User: The target is a 2Fe-2S ferredoxin-type domain-containing protein from Burkholderiales.

Target sequence: MPSCQAQLQPSGLSFTVQPGQSLLEAALASGIFMARSCRNGTCRACMCRLASGQVRYRVEWPGLSPDEKDEGWTLPCVALPQGDVVLVAPSARRLGDDGGT

Starting antibody Fv, numbered sequentially along each chain: VH: QVQLQESGPGLVKPSETLSLTCTVSGGSISSDNQDWGWIRQPPGKGLEWIGSIHYNGFTFYNPSLKSRVTISVDTSKNQFSLKMNSMTAADTAVYYCARGDRKESESDPDRLVFPFAYWGQGTLVTVSS VL: QSALTQPPSVSGAPGQRVAISCTGSSANIGDDTYVHWYQQLPRTAPKLLIYGNDNRASGVPDRFSGSQSGTSASLVITGLQPEDEADYFCQSTDYKHNAAVFGTGTKVTVL

Backbone model:
């Protein structure tokens, strides 16, 4: 399984996703904060828009309705990219920033 | 030891609303490691999933039943509930509540599944005039 | 919402091997799906037997095994015992409709 690239809007941050990583796991491994709370995709705290690309879900029951999936919503904490993706994640920032920027 | 117990009326008239409650004991309903389901079984027939709920209120519904089903949770009472409108004779069944437990596959530990690991004893609901 | 297809019944003598098929569509059994199996003894609630295609639930004897390939799953019972006489249901997820889907059920008879 090849790695792929994820890009975050509007920040412009990007990171590599290794095979088997969720988008959230790959972001954290690259020093990027994304909103999160639970591991199983039910709290919806990580919910954001998938602007392009496709994902599969690591969990049997991701906390998204069929309509939300059709509208482009995703859960990075349990989403496994199927190629390059672009996410709308306005709260994303590089870890270590203290909010001075 | 977790236990689930269904309660509610055993007889419902046609066109009326079924209301069932599942009381959970020996464990907390407020957990990210579980979800909570309603499954029914007409006498002598197979199992049909009605819907499931997480303790934060997010619900999943069987599409064929969604227009007349509401599942809710009351974490303060450690309970979750089923309402099903417009009952007909075809809805006569044993109604089970069940707990879906978070499990990891040994062959792929990155995958999480939620099989229905614990079931209530079931309650027969008969729809008859 | 279609049920998963199972044979209505299978039978075997004590000590024999029986297999129960569970057939779906690409929407509910495939590469990214999981099949669970439940045993239902007469007049009792279902009991989890196999989860995630091939993992035995706690306390389930190793004569029970599960597998999944293509749009089908299988439950195999080796060394069939009289107490294995029950109904068996598979269950998967239809991810197009975000729904759990049970199989039609199989009665296992021990001869």
């Amino acid at each position: 399984m090849p790695s792929c690239q994820a890009q975050l809007q509007p920040s412009g941050l990007s990171f590599t996703v290794q095979p088997g990583q969720s988008l959230l796991e790959a972001a954290l491994a690259s020093g990027i904060f994304m909103a999160r709370s639970c591991r199983n995709g039910t709290c919806r705290a990580c919910m954001c828009r998938l602007a392009s690309g496709q994902v599969r879900y690591r969990v049997e029951w991701p906390g998204l309705s069929p309509d939300e999936k059709d509208e482009g919503w995703t859960l990075p904490c349990v989403a496994l990219p199927q190629g390059d993706v672009v996410l709308v994640a306005p709260s994303a920032r590089r870890l270590g920033d203290d909010g001075g920027t | 030891q977790v236990q689930l117990q269904e309660s509610g009326p055993g007889l419902v008239k046609p066109s009326e609303t079924l209301s069932l409650t599942c009381t959970v004991s020996g464990g907390s309903i407020s957990s990210d490691n579980q979800d909570w389901g309603w499954i029914r079984q007409p006498p002598g027939k197979g199992l049909e999933w009605i819907g499931s709920i997480h303790y934060n209120g997010f619900t999943f519904y069987n599409p064929s039943l969604k227009s007349r089903v509401t599942i809710s949770v009351d974490t303060s009472k450690n309970q979750f509930s089923l309402k099903m409108n417009s009952m007909t004779a075809a809805d006569t069944a044993v109604y089970y509540c069940a707990r879906g437990d978070r499990k990891e596959s040994e062959s792929d530990p990155d995958r999480l599944v939620f099989p229905f690991a614990y079931w209530g004893q079931g309650t027969l609901v008969t729809v008859s005039s | 919402q279609s049920a998963l297809t199972q044979p209505p019944s299978v039978s075997g003598a004590p000590g024999q091997r029986v297999a129960i098929s569970c057939t779906g569509s690409s929407a509910n059994i495939g590469d990214d799906t999981y099949v669970h199996w439940y045993q239902q003894l007469p007049r009792t609630a279902p009991k989890l037997l196999i989860y995630g295609n091939d993992n035995r639930a706690s306390g389930v004897p190793d004569r029970f095994s599960g597998s999944q390939s293509g749009t089908s799953a299988s439950l195999v019972i080796t060394g069939l015992q009289p107490e294995d006489e029950a109904d068996y249901f598979c269950q998967s997820t239809d991810y197009k409709h975000n729904a759990a889907v049970f199989g039609t059920g199989t009665k296992v008879t021990v001869l």

Model: All structures and binding effects discussed here are predicted by computation, not measured in a laboratory.

User: Light-chain N98 hydrogen-bonds to the backbone of target L64. How does N98Y fare?

Model: It ranks worse than the starting design, which stays. The tyrosine cannot be placed reliably, so its contacts are unknown. The bulky ring may fit poorly where a small amide meets the target backbone.

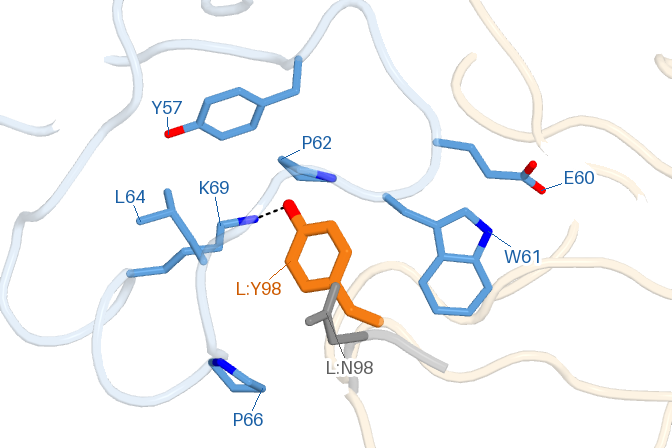
Light-chain N98Y near target L64, P66 and K69, with the old side chain gray, the new one orange and target residues blue. Throughout, dashed lines are the polar contacts of just the one model drawn; the text counts only contacts that most of the models share.

User: Heavy-chain D35 only grazes target W61. What about D35Y?

Model: This variant is superior by the score and becomes the best design so far. The tyrosine rests against target T42 and W61 and hydrogen-bonds to the W61 backbone, probably filling space that aspartate leaves empty. Nearby, heavy-chain D32 and N33 gain contacts, while heavy-chain N56 loses its bond to target T42.

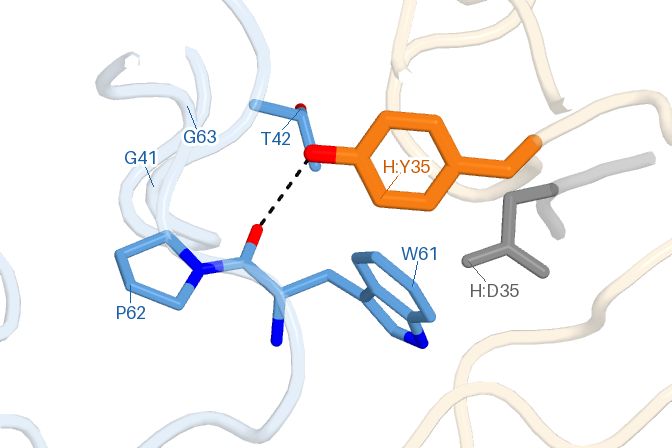
Heavy-chain D35Y with target T42, W61 and P62.

User: Heavy-chain F58 lies across target R44, G63, L64 and S65. What does F58I do?

Model: It ranks worse, so phenylalanine stays. The isoleucine's position is uncertain, but a branched side chain plausibly covers this surface less well than a flat ring.

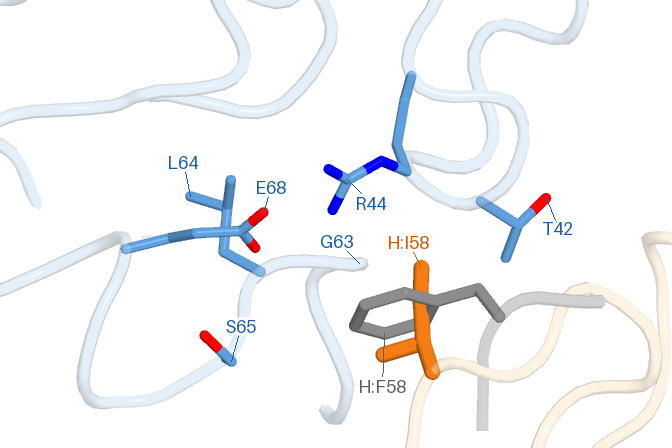
Heavy-chain F58I with target R44, G63, L64 and S65.

User: And heavy-chain D110R, where the aspartate just brushes target R58?

Model: The variant ranks better and is carried forward. The arginine forms a salt bridge with target E25, packs against target R58 and hydrogen-bonds to it through its own backbone. These contacts seem to outweigh the repulsion between the two arginines.

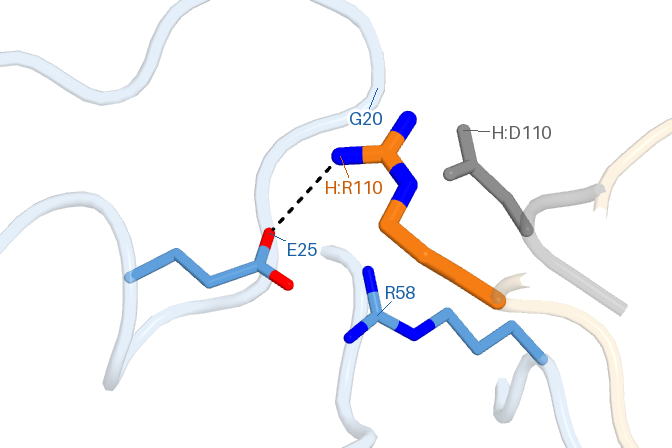
Heavy-chain D110R with target G20, E25 and R58.

User: Heavy-chain L112 touches target N40 and V59 and pairs backbones with E60, while light-chain D32 forms a salt bridge with target R56. What if L112K and D32E come together?

Model: The pair is inferior by the score and is dropped. Both new residues keep the old contacts, so these do not explain the result, and neither substitution can be singled out.

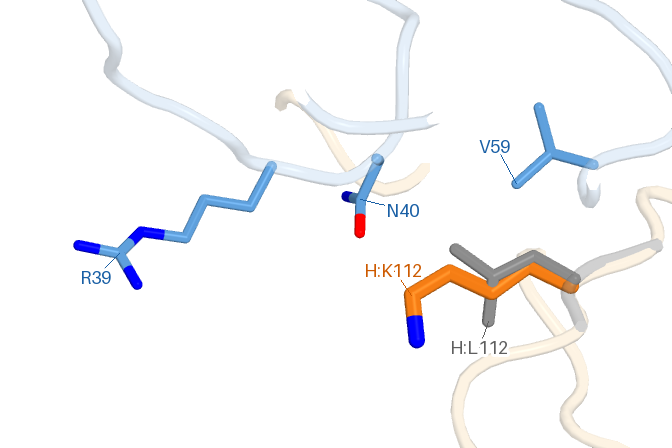
Heavy-chain L112K with target R39, N40 and V59.

User: Heavy-chain G100 has no lasting contact with the target. How does G100L compare?

Model: It ranks better, making it the best design so far. Leucine reaches target W61, likely adding a nonpolar wall to the pocket around its indole ring.

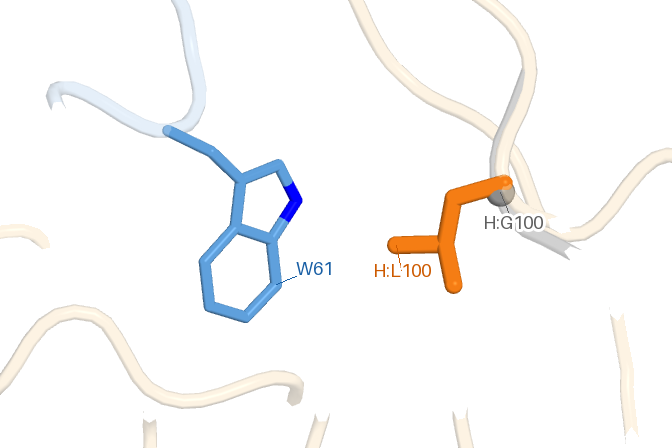
Heavy-chain G100L with target W61.

User: Heavy-chain S52 also makes no consistent contact. What happens with S52R?

Model: By the score it is far inferior, and serine remains. The arginine lies against target W61, but heavy-chain F60 loses its contact there. Heavy-chain R102 and R110 also lose their bonds to target N40 and E25, respectively. Despite new contacts elsewhere with target G63 and K69, a long, charged side chain probably crowds the pocket.

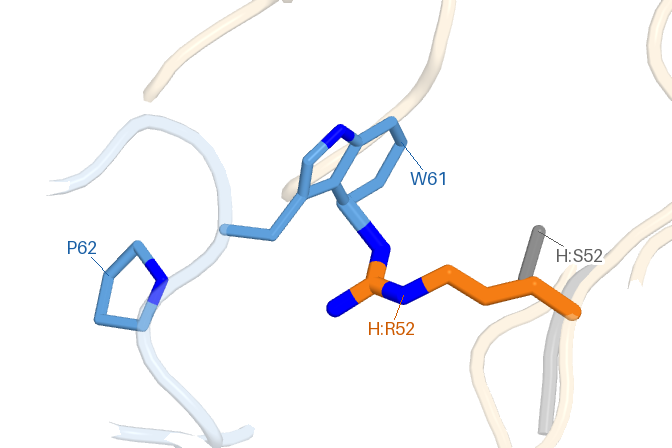
Heavy-chain S52R with target W61 and P62.

User: Heavy-chain Y35 touches target T42 and W61 and bonds to the W61 backbone, while heavy-chain P115 scarcely meets target E60. What about Y35F with P115K?

Model: Together they rank far worse and are discarded. Neither new side chain has a dependable modelled position. Losing the tyrosine's hydroxyl, losing proline's restraint on the loop, or adding a charge could each contribute.

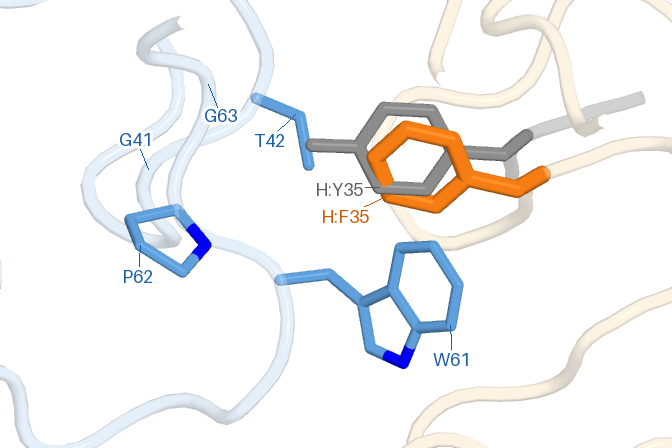
Heavy-chain Y35F with target T42, W61 and P62.

User: Heavy-chain R102 hydrogen-bonds to target N40. How does R102I do?

Model: It ranks about the same, so arginine stays. Isoleucine packs against N40 instead, and the light-chain Y95 backbone gains a bond to target K69. Heavy-chain R110 loses its hold on target E25 and R58, suggesting that those contacts can be offset.

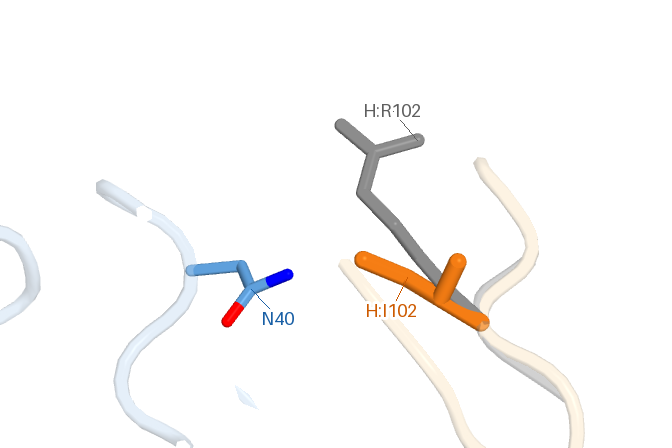
Heavy-chain R102I with target N40.

User: Light-chain Y95 makes only glancing contact with target K69. What does Y95F change?

Model: The ranking is essentially unchanged, and tyrosine is kept. Phenylalanine hydrogen-bonds to K69 through its backbone, so the hydroxyl appears to matter little.

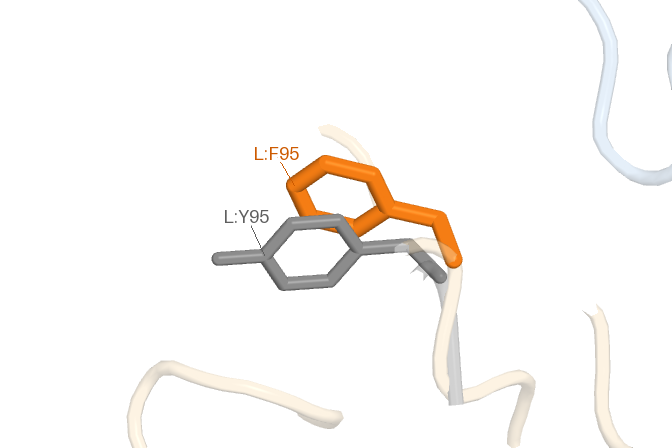
Light-chain Y95F, with no target residue near enough to draw.

User: Heavy-chain F60 rests on target W61. What about F60Y?

Model: That variant is inferior by the score and is set aside. Tyrosine keeps the packing and adds hydrogen bonds to the backbones of target W61 and P62. Other bonds appear too, but heavy-chain D32 loses contacts with target C38 and T42, and heavy-chain H54 with C43. Accommodating the hydroxyl may shift the binder on that loop.

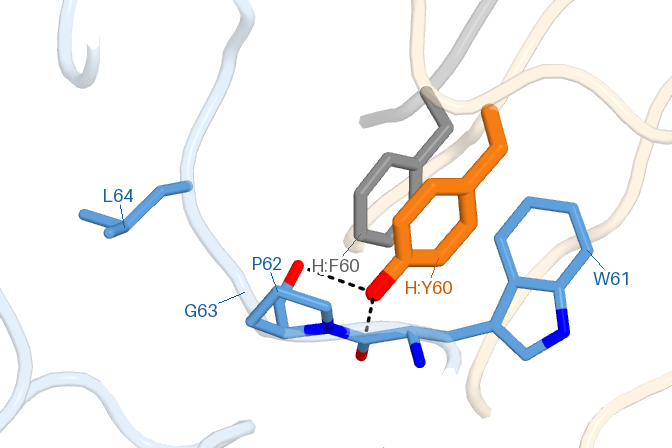
Heavy-chain F60Y with target W61, P62 and G63.

User: Light-chain H97 skims target P66, and light-chain N98 bonds to target K69 and the L64 backbone. How do H97Q and N98E fare together?

Model: They rank better, and both enter the best design so far. Glutamine still only skims P66, whereas glutamate packs against target P62 and K69 and forms a salt bridge with the lysine. Light-chain Y95 also bonds to K69, while heavy-chain L112 loses a backbone bond to target R58. Charge pairing is a plausible reason for the gain, though neither substitution is tested alone.

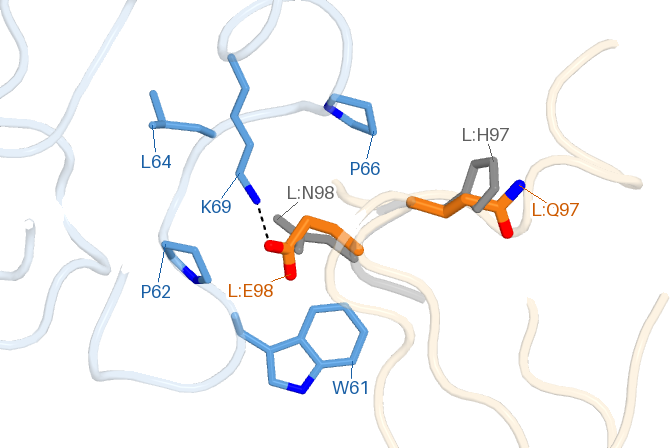
Light-chain N98E and H97Q with target P62, P66 and K69.

User: Heavy-chain F58 still covers target R44, G63, L64 and S65. What happens with F58Y?

Model: It ranks far worse and is not kept. Tyrosine retains most of the packing and hydrogen-bonds to the S65 backbone, so the contacts do not account for so large a drop.

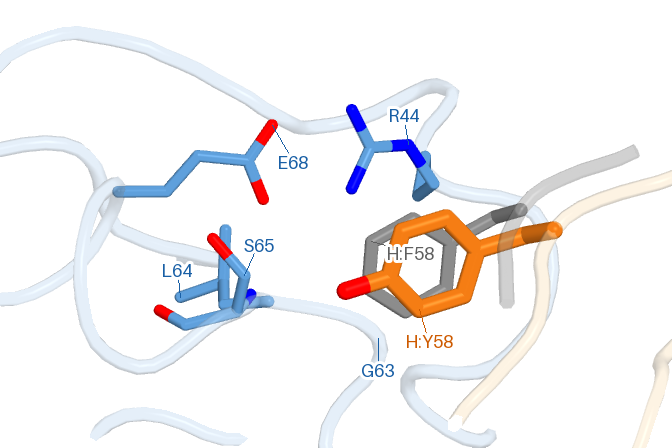
Heavy-chain F58Y with target R44, L64 and S65.

User: And heavy-chain F60L, replacing the ring that touches target W61?

Model: Leucine is inferior by the score, so phenylalanine stays. It touches target W61 and S65, and light-chain E98 reaches P66, but light-chain T93 loses its packing against target E60 and light-chain Y95 its bond to K69. Phenylalanine's exact shape may help seat both chains.

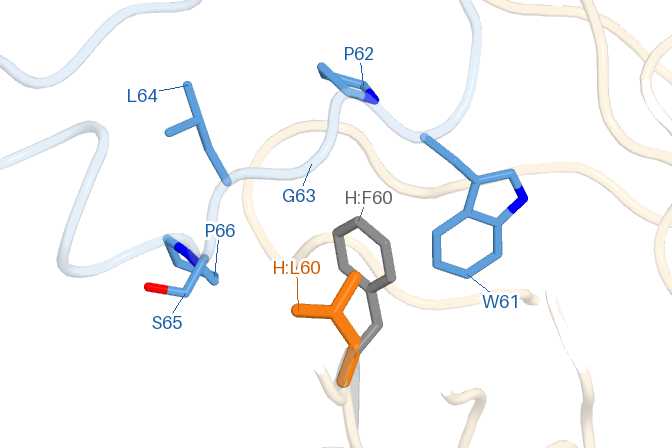
Heavy-chain F60L with target W61, S65 and P66.

User: Heavy-chain P115 grazes target E60, while light-chain E98 lies against target P62 and K69 and pairs with the lysine's charge. What about P115G with E98D?

Model: This variant ranks far worse, and neither substitution is retained. Aspartate keeps the salt bridge but loses the packing, and glycine makes no stable contact. Heavy-chain N56, R110 and L112 also lose contacts. The shorter acid, a more flexible loop, or both may be responsible.

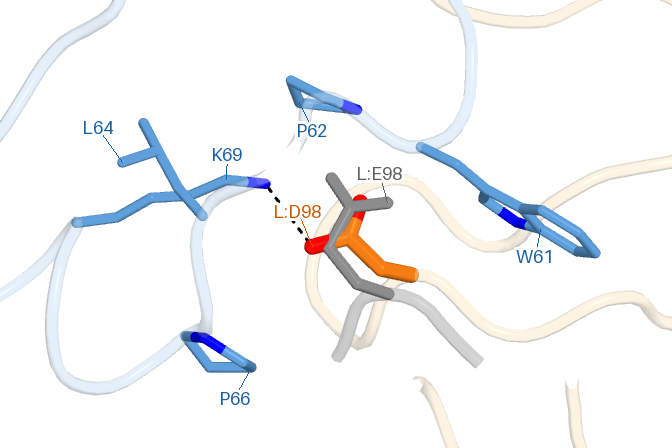
Light-chain E98D with target P62, P66 and K69.

User: Heavy-chain D32 touches target C38 and bonds through its backbone to N40 and T42, while heavy-chain R110 engages target E25 and R58. How does D32S with R110G compare?

Model: The combination is far inferior by the score and is dropped. Serine keeps only the T42 bond, and glycine hardly reaches R58. Gains at heavy-chain L112 and F114 apparently cannot offset losses at both sites, though each substitution's share is unknown.

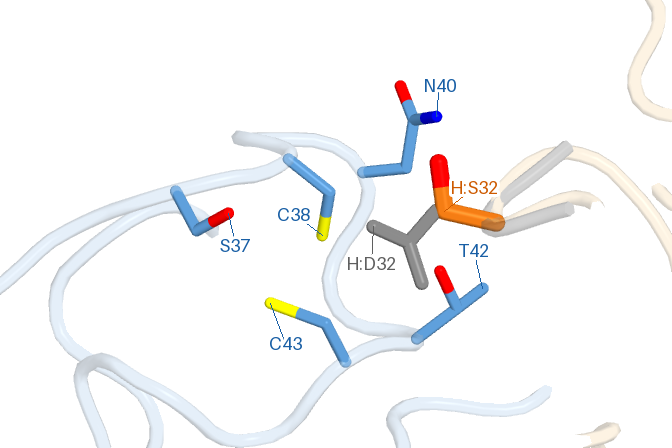
Heavy-chain D32S with target C38, N40 and T42.

User: Heavy-chain L112 sits against target N40 and V59, with a backbone bond to E60. What does L112W do?

Model: It ranks worse, leaving leucine in place. Tryptophan makes the same contacts, and heavy-chain F114 gains packing against target E60, so the contacts offer no clear cause.

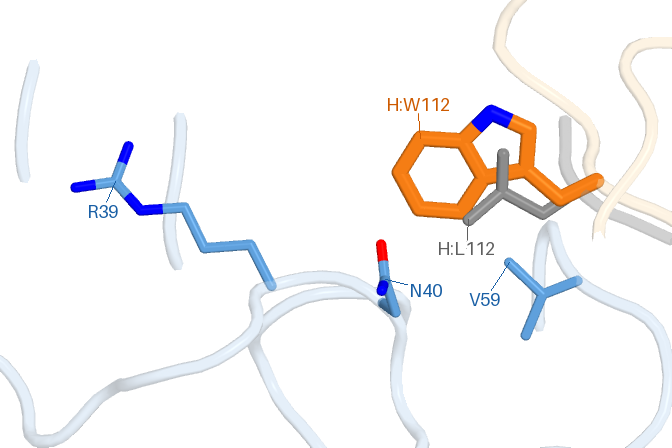
Heavy-chain L112W with target R39, N40 and V59.

User: Which design is best overall, and what does this target want from a binder?

Model: The best design carries heavy-chain D35Y, G100L and D110R with light-chain H97Q and N98E. It ranks far better than the start, and its interface is predicted with moderate confidence.

Its sequence is: VH: QVQLQESGPGLVKPSETLSLTCTVSGGSISSDNQYWGWIRQPPGKGLEWIGSIHYNGFTFYNPSLKSRVTISVDTSKNQFSLKMNSMTAADTAVYYCARLDRKESESDPRRLVFPFAYWGQGTLVTVSS VL: QSALTQPPSVSGAPGQRVAISCTGSSANIGDDTYVHWYQQLPRTAPKLLIYGNDNRASGVPDRFSGSQSGTSASLVITGLQPEDEADYFCQSTDYKQEAAVFGTGTKVTVL

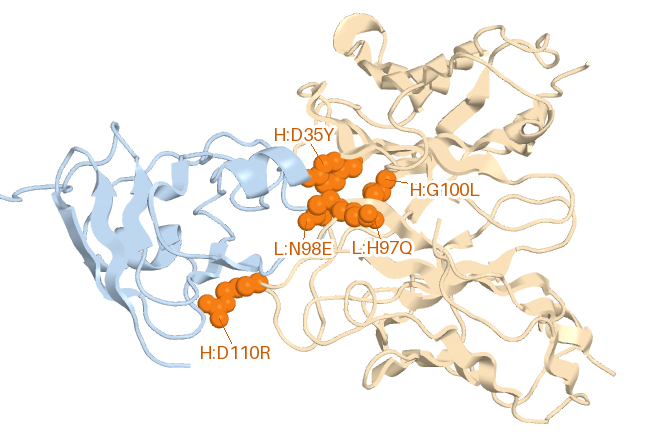
The whole final complex, with the target pale blue, the binder pale orange and side chains that differ from the start as orange spheres.

The predictions favor an uncharged, largely nonpolar pocket around target W61. Heavy-chain Y35 and L100 each improve the ranking, joining heavy-chain W49, F60 and F114 and light-chain A100. Beside this pocket, target E60 takes hydrogen bonds from light-chain H36 and T93 and the backbones of heavy-chain L112 and F114. Phenylalanine is the preferred residue of those tried at heavy-chain 58 and 60, as is leucine at heavy-chain 112.

Around the edge, the predictions favor long, charged side chains that both pack and pair: arginine at heavy-chain 110 near target E25 and R58 and, judging from paired substitutions, glutamate at light-chain 98 near target K69.

They disfavor arginine at heavy-chain 52, tyrosine at light-chain 98, and added hydroxyls at heavy-chain 58 or 60, even though these form new hydrogen bonds. Heavy-chain D32 and P115 seem safest left alone, although each is changed only alongside another residue.